The target is a small DUF551 domain-containing protein from Alphaproteobacteria, and the sequence used here may be just one domain of it. The site spans several strands and loops, mixing acidic, aromatic and aliphatic side chains.

The target sequence: MNVDWISIADKVPDDGTNVLVTTEYAGKRYVTAAHRHGAFWLGSESHEVLLGDVVAWVELPEPWSS

The binder is an antibody Fv, which starts as: VH: EVQLVESGGGLVQPGRSLKLSCLASGSTFIFDRMKWIRQAPGKGLEWVASISRDGDSTYYADTVKGRFTISRDNARNTLYLQMTSLRSEDTALYYCAAELQRRRGQPRFFWGPGTVVTVSS VL: EIVLTQSPTTMAASPGEKVTLNCLASSSVNFMTWYQQKSGASPKLWIYGTSNLVSGVPNRFSGSGSGTSYSLAISSMEAEDVATYYCLHWDDSQKETFGAGTKLELK

Structure prediction before any mutation:
Amino acid sequence: MNVDWISIADKVPDDGTNVLVTTEYAGKRYVTAAHRHGAFWLGSESHEVLLGDVVAWVELPEPWSS
Amino acid sequence: EVQLVESGGGLVQPGRSLKLSCLASGSTFIFDRMKWIRQAPGKGLEWVASISRDGDSTYYADTVKGRFTISRDNARNTLYLQMTSLRSEDTALYYCAAELQRRRGQPRFFWGPGTVVTVSS
Amino acid sequence: EIVLTQSPTTMAASPGEKVTLNCLASSSVNFMTWYQQKSGASPKLWIYGTSNLVSGVPNRFSGSGSGTSYSLAISSMEAEDVATYYCLHWDDSQKETFGAGTKLELK
Repeated sequence: MNVDWISIADKVPDDGTNVLVTTEYAGKRYVTAAHRHGAFWLGSESHEVLLGDVVAWVELPEPWSS
Repeated sequence: EVQLVESGGGLVQPGRSLKLSCLASGSTFIFDRMKWIRQAPGKGLEWVASISRDGDSTYYADTVKGRFTISRDNARNTLYLQMTSLRSEDTALYYCAAELQRRRGQPRFFWGPGTVVTVSS
Repeated sequence: EIVLTQSPTTMAASPGEKVTLNCLASSSVNFMTWYQQKSGASPKLWIYGTSNLVSGVPNRFSGSGSGTSYSLAISSMEAEDVATYYCLHWDDSQKETFGAGTKLELK
């Protein structure tokens, strides 16, 4: 199943909008929830500035409903 | 070389309006967040307003909300601040600042030299 | 709304002295940002994410802190470090708050 990731080179989400991001650190990629403040990204849970490179994002899915 | 240059400052009476502009020259890219930050003579820095990359979201300090409007024209690489109902406490040097996320590495940050607004009877 | 209180308001240091500038937040925050502004110049981002030096900032600078208490330190004062230093924070509201600044002078 493919997720349609959006490269930050093509488009960025609006400031303050929570999204899933792909970060790159030490040649590996990770996924976390974050939002932008201009050129900075803040982790949605940690509220800390992300220090790895954010390379892509996708909108958060709707919560699961049974 | 990318440079930000502010203009539109001047001496105005209380209650009047001014529109500030900030032109980004030497740039082939669109900045992320852009901001106005002011500094009253001999005082510290005060954030005034910010606007998101595409202009979809705007944010204001409480001291200016309802009187100032931030906007941007990405086709012209220009940031604006429309100021109305000016007060003596709005007297300051107004800086334009911009941020640029890079694909890799630290973001880049740009500041202009500022434009002076003096509100005096 | 977060209030940032910087201390001292003014500090003088001799070449080679250790310098510590403080920023106190009115409630707990998860990071702090610092700007340097020399007289007659535009501000420069100096430290972000509490402890990360902007490229070109000398390694004698460091940032630290957590919760309500944050600091910028200079391990050995140099004449070029004369400036006013501002702390800055933002939260989910996207509004930004500066401290009033600490003016660092050469003794």

Residues are numbered sequentially along each chain, not by an antibody numbering scheme. All structures and outcomes here are computed, not measured, so real binding may differ.

In the starting model, heavy CDR-H1 and CDR-H2 face the target's acidic D14 and D15 and nearby R36 and H37. CDR-H3 lies over target A39 and F40 and reaches out to E24 and D53, while the light chain covers target H35, H37, F40, L42 and the loop from S46 to L51. Each step mutates the best design so far, the baseline, and is compared with it.

The first step combines heavy E99D, heavy R103I and light N30H, and the result scores above the starting design. The shorter aspartate keeps the hydrogen bond to the backbone of target A39 and now also nestles against G38 and A39. Heavy R103 only grazed the target, whereas isoleucine rests on A9, a sensible match between nonpolar side chains. Light H30 does what the asparagine did, bonding to the backbone of target S46 and leaning on H47. Closer packing may explain the gain, though no one mutation can claim it. All three are carried forward.

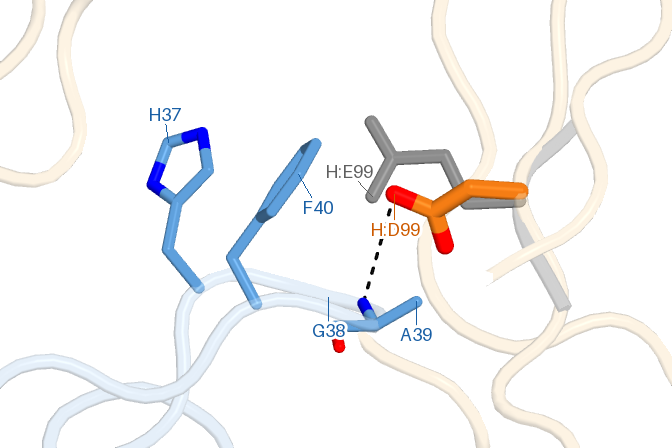
Heavy E99D beside target H37, G38, A39 and F40, with the old side chain in gray, the new one in orange and target residues in blue. Each close-up shows one of several predicted models, with close polar atoms joined by dashes; some don't hold up in repeat predictions, and the text doesn't count them.

Next comes heavy R53L, which underperforms in silico. Both arginine and leucine make only glancing contact with target V12, so the greasier side chain buys no packing. Elsewhere, heavy R33 loses a hydrogen bond to target H37, and heavy Q101 loses one to R36. Removing a positive charge near the target's acidic loop may be part of the cost. The arginine stays.

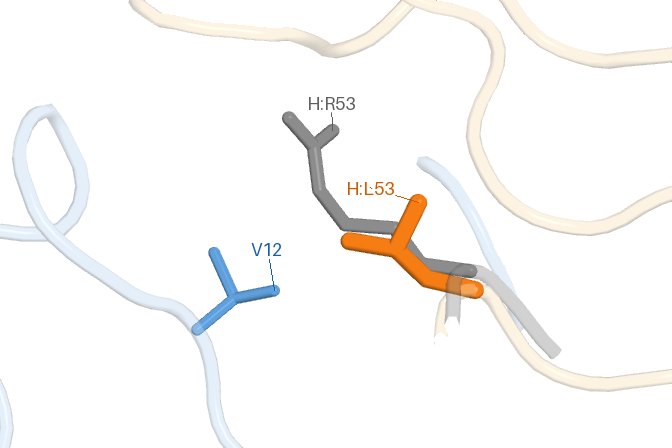
Heavy R53L next to target V12.

With heavy S52D, heavy S57D and light W90L, the design is far less likely to bind, by the model, and has no reliable pose from which to read new contacts. In the baseline, both serines hydrogen-bond to target D14, and the tryptophan lies against H37, F40 and L42. Aspartates would put negative charge beside an acid, and leucine would cover less surface than the broad indole ring. Either could be responsible, and the set is dropped.

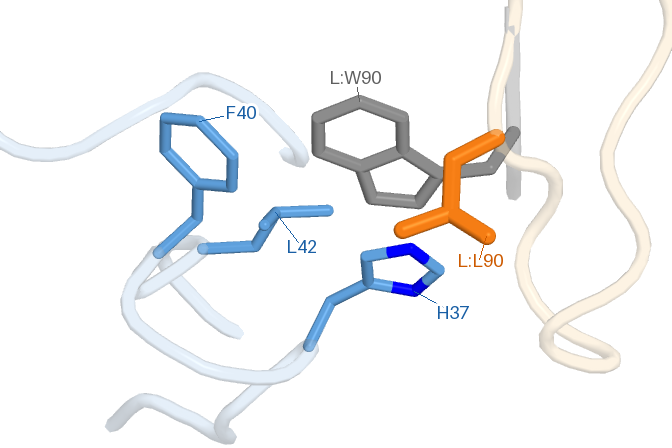
Light W90L laid onto the earlier design's pose, with target H37, F40 and L42.

Heavy Q101G, heavy G105V and light G49Q together score far below the baseline, and the model cannot place this Fv with confidence. Heavy Q101 had rested on target I8 and A39 and hydrogen-bonded to R36 and W41, work that needs a side chain. Heavy G105 bonds to target D53 through its backbone, in a shape that valine might not adopt. Light G49 only brushes target V49, so whether glutamine fits there is unclear. None is kept.

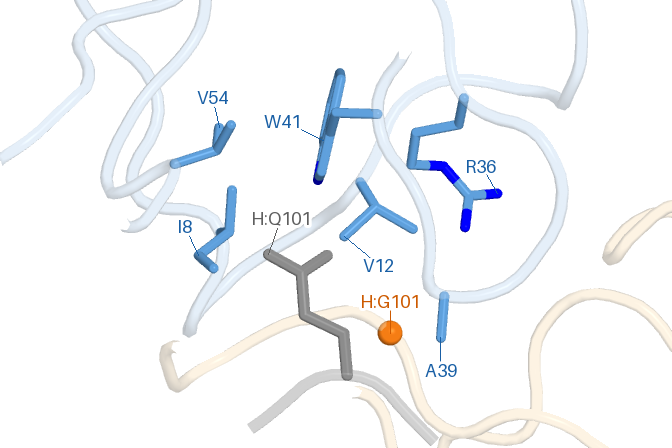
Heavy Q101G among target I8, V12, R36, A39, W41 and V54.

The following step tries heavy F109Y, light Y48L and light W90M, a variant predicted to bind far more weakly. All three original rings press on target F40, with light W90 also covering H37 and L42. The variant has no dependable pose, but trading two rings for aliphatic chains and adding a hydroxyl to the third plausibly disrupts this aromatic cluster. The baseline stands.

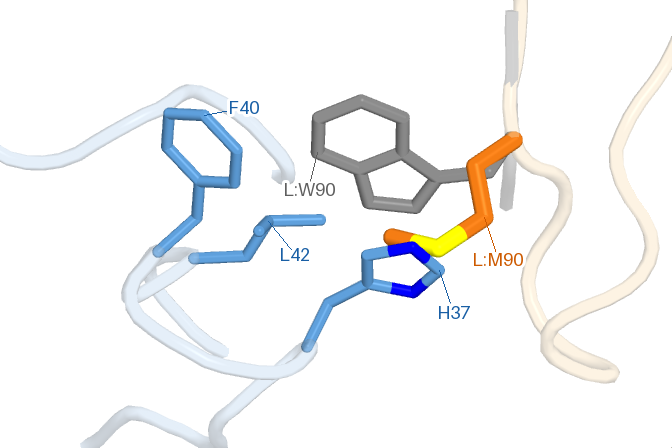
Light W90M laid onto the earlier design's pose, with target H37, F40 and L42.

On its own, heavy P107A scores far below the baseline and leaves the binding pose uncertain. The proline sits against target A39, and its ring also restricts the backbone of CDR-H3. Alanine offers less surface and more freedom, so the loss may reflect loop shape as well as contact. Proline is retained.

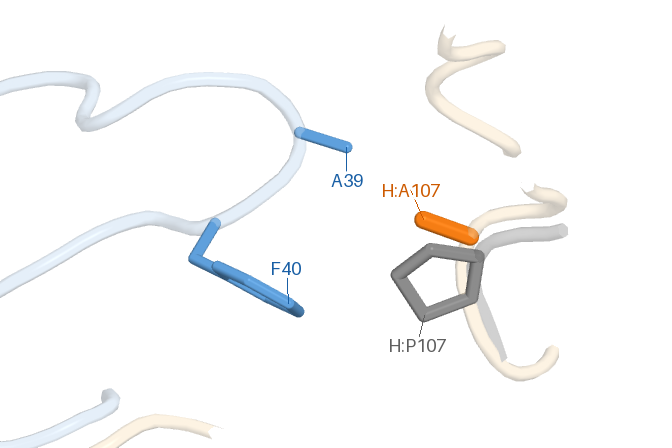
Heavy P107A beside target A39 and F40.

Heavy L100V outperforms the baseline in silico. Leucine and valine both only skim target A39, and light H30 even loses its hydrogen bond to the backbone of target S46, so the contacts do not explain the gain. Perhaps the smaller, beta-branched residue suits the base of CDR-H3. Valine joins the baseline.

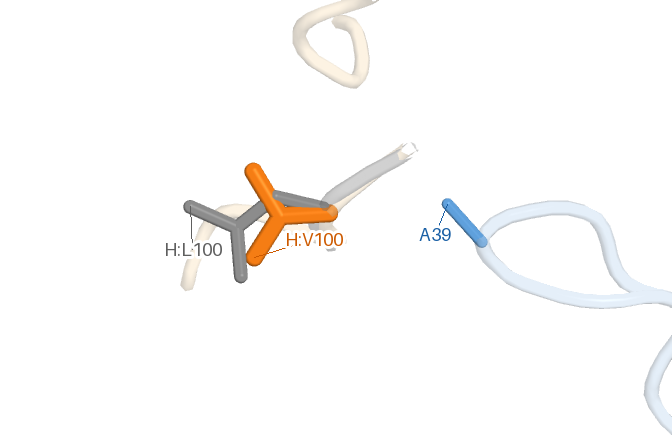
Heavy L100V near target A39.

Staying in that loop, heavy D99Y, R104Y and G105N make the Fv far less likely to bind, by the model, with no trustworthy pose. Heavy D99 had fitted against target G38 and A39, where a tyrosine may be too bulky. Heavy R104 formed a salt bridge with target E24, albeit near the like-charged R29, and tyrosine cannot replace that pairing. Asparagine at heavy 105 could disturb the backbone bond to target D53. These effects cannot be separated, and all three mutations are discarded.

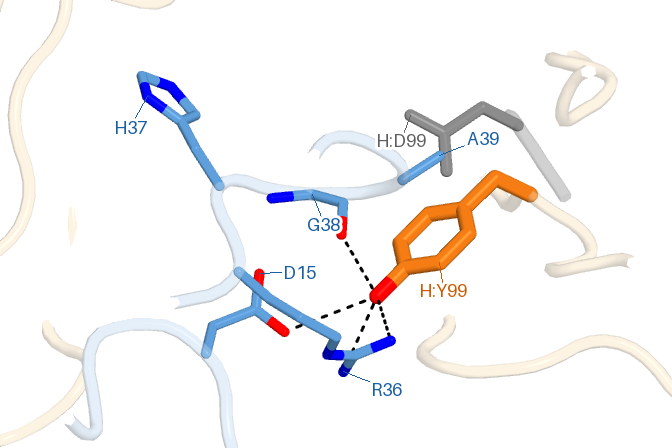
Heavy D99Y with target D15, R36, H37, G38 and A39.

Heavy D54K is predicted to bind more tightly. The aspartate had no consistent contact with the target, while the lysine forms a salt bridge with D14. Heavy S52 and S57 give up their hydrogen bonds to that residue, yet the design still improves, suggesting that an opposite charge serves this acidic loop better. Light Y48 also picks up contact with target V49, and light D92 with H35. The lysine is carried forward.

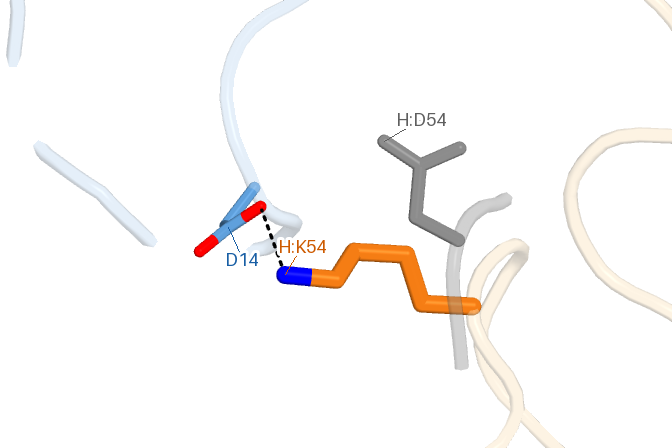
Heavy D54K next to target D14.

The combination of heavy R33Q, light H30N and light W90F underperforms by a wide margin in silico. Heavy R33 had a salt bridge with target D15 and both bonded to and lay against H37, whereas glutamine rests only on G38. Light N30, a return to the starting residue, keeps the contact with target H47. Phenylalanine at light 90 still meets target H37 and F40 but no longer reaches L42 or V49, as tryptophan does in this baseline. The smaller ring and the lost heavy-chain contacts are both plausible causes. The baseline is unchanged.

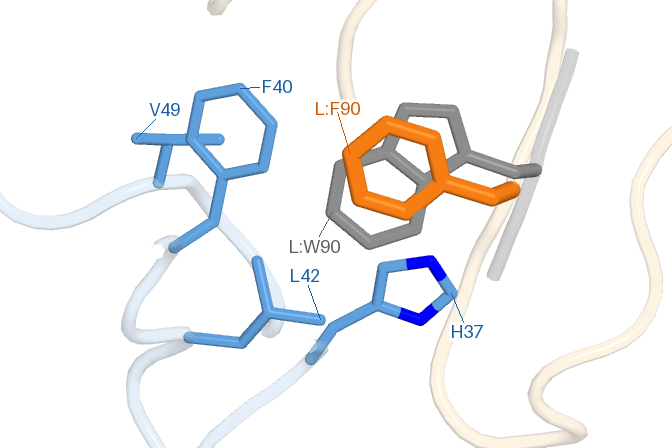
Light W90F with target H37, F40, L42 and V49.

Heavy Q101V, light F31V and light E96T score far below the baseline, and no clear pose emerges. Valine cannot make heavy Q101's hydrogen bonds to target R36 and W41, and at light 31 it has much less reach than the ring that covered target L42 and V49. Light E96 was by now only grazing target H37, which makes the two valines the likelier suspects. The set is left behind.

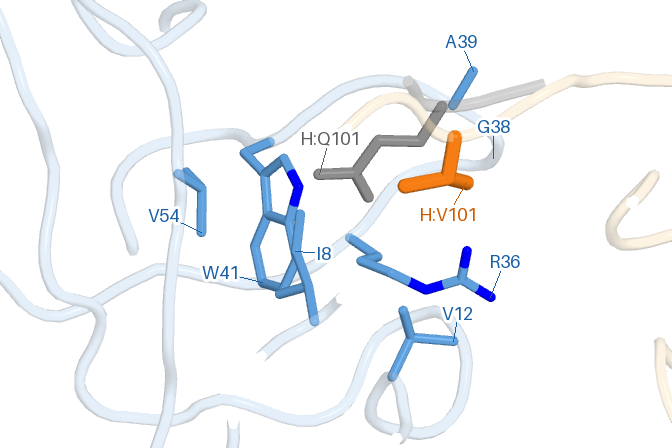
Heavy Q101V among target I8, V12, R36, G38, A39, W41 and V54.

Then come light H30F, F31Y and E96K, which are predicted to bind far more weakly, again without a settled pose. Phenylalanine removes the polar character of light H30 beside target H47. Tyrosine keeps the ring at light 31 but brings a hydroxyl toward the nonpolar target L42 and V49, and lysine reverses a charge near target H37. Any of these might matter, and none is adopted.

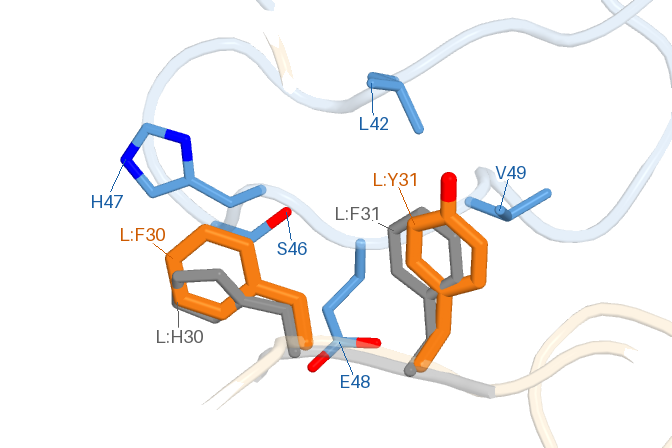
Light F31Y and H30F laid onto the earlier design's pose, with target L42, S46, H47, E48 and V49.

The single mutation light D92S leaves the design far less likely to bind, by the model. Aspartate lies against target H35 and hydrogen-bonds to it, while the shorter, neutral serine only skims H35 and L42. Across the interface, heavy K54 also loses its salt bridge with target D14. New hydrogen bonds from light Q94 do not make up the difference, so the carboxylate appears to help seat the whole Fv. Aspartate stays.

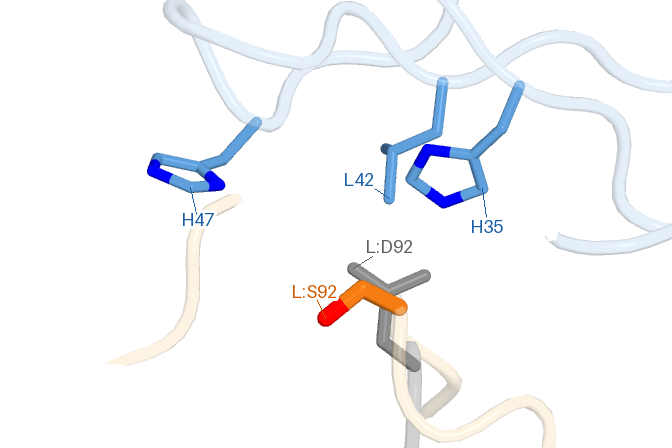
Light D92S with target H35, L42 and H47.

Light F31I, also tested alone, scores far below the baseline. Isoleucine leaves target L42 and V49, where the phenylalanine sat, and touches E48 instead. Light W90 loses target V49 too, and light D92 lets go of H35. Being hydrophobic is apparently not enough here, and the flat ring may also keep neighboring contacts in place. Phenylalanine is retained.

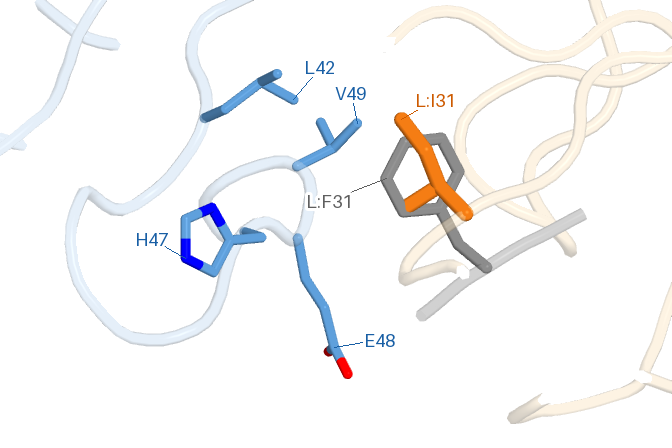
Light F31I with target L42, H47, E48 and V49.

Heavy R33L, heavy S57K and light Q94G together outperform the baseline in silico. Leucine gives up the arginine's salt bridge with target D15 and its hydrogen bond to H37, but still lies against H37, and heavy Y59 now joins it. Heavy S57 had no lasting contact, whereas lysine runs along target D15 and hydrogen-bonds to its backbone. Light 94 hardly meets target H37 before or after. The credit cannot be divided, but the salt bridge is evidently dispensable in this combination, perhaps because lysine supplies another positive charge nearby. All three enter the baseline.

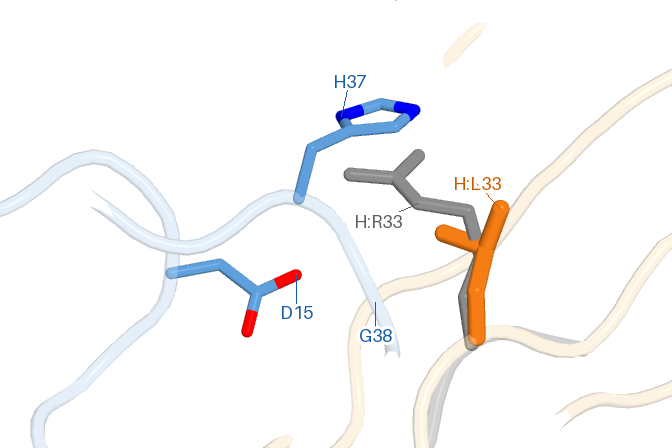
Heavy R33L with target D15, H37 and G38.

Heavy P107S is predicted to bind more weakly. In this baseline the proline rests on target A39 and F40, while serine holds no stable contact. Heavy D32 also slips off target A39, and heavy Y59 off H37. The drop is smaller than with alanine in an earlier baseline, but both results suggest that proline's packing and rigidity are useful. It remains in place.

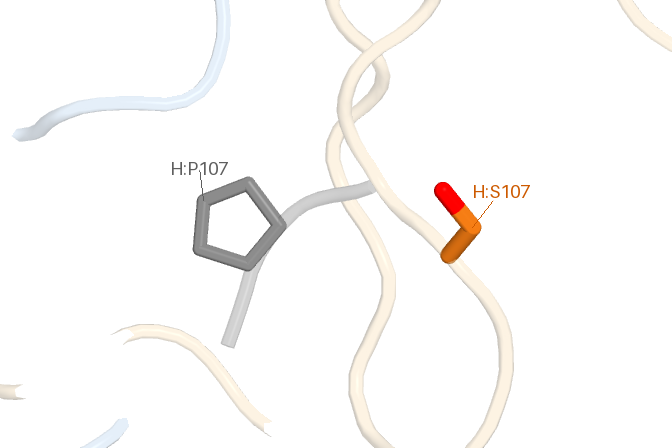
Heavy P107S, with the old binder laid onto the new pose and no target residue close enough to draw.

The best design overall carries heavy R33L, D54K, S57K, E99D, L100V and R103I, with light N30H and Q94G. It scores far above the starting design, and its interface is predicted with confidence.

Its sequence: VH: EVQLVESGGGLVQPGRSLKLSCLASGSTFIFDLMKWIRQAPGKGLEWVASISRKGDKTYYADTVKGRFTISRDNARNTLYLQMTSLRSEDTALYYCAADVQRIRGQPRFFWGPGTVVTVSS VL: EIVLTQSPTTMAASPGEKVTLNCLASSSVHFMTWYQQKSGASPKLWIYGTSNLVSGVPNRFSGSGSGTSYSLAISSMEAEDVATYYCLHWDDSGKETFGAGTKLELK

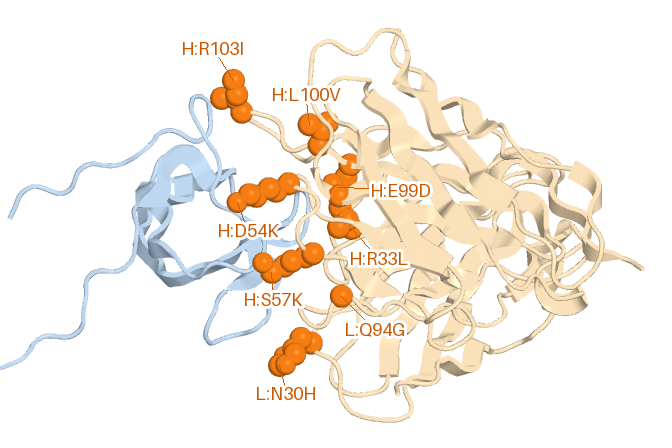
The whole final complex, with the target in pale blue, the binder in pale orange and side chains that differ from the start as orange spheres.

Against this target, the predictions favor an aromatic core over its H37, F40, L42 and V49. Phenylalanine at light 31 has direct support, and light D92 beside it does much better than serine at holding target H35. Every variant that replaces light W90 fares far worse, though always alongside other mutations. Light Y48 and heavy F109 complete the cover on target F40, but are only tested in a group.

At the target's acidic D14 and D15, the predictions favor positive charge: lysine at heavy 54, arginine over leucine at heavy 53 and, less certainly, lysine at heavy 57 together with leucine at heavy 33 against target H37. In CDR-H3 they favor proline at heavy 107 and valine at heavy 100. With weaker evidence from grouped mutations, they also favor a compact D99 at target G38 and A39, I103 on A9, Q101 bonding to W41, R104 pairing with E24 and G105 meeting D53. The changes to avoid, by the model, are shrinking the core rings, adding acids near target D14, removing the light D92 carboxylate, and loosening or crowding CDR-H3.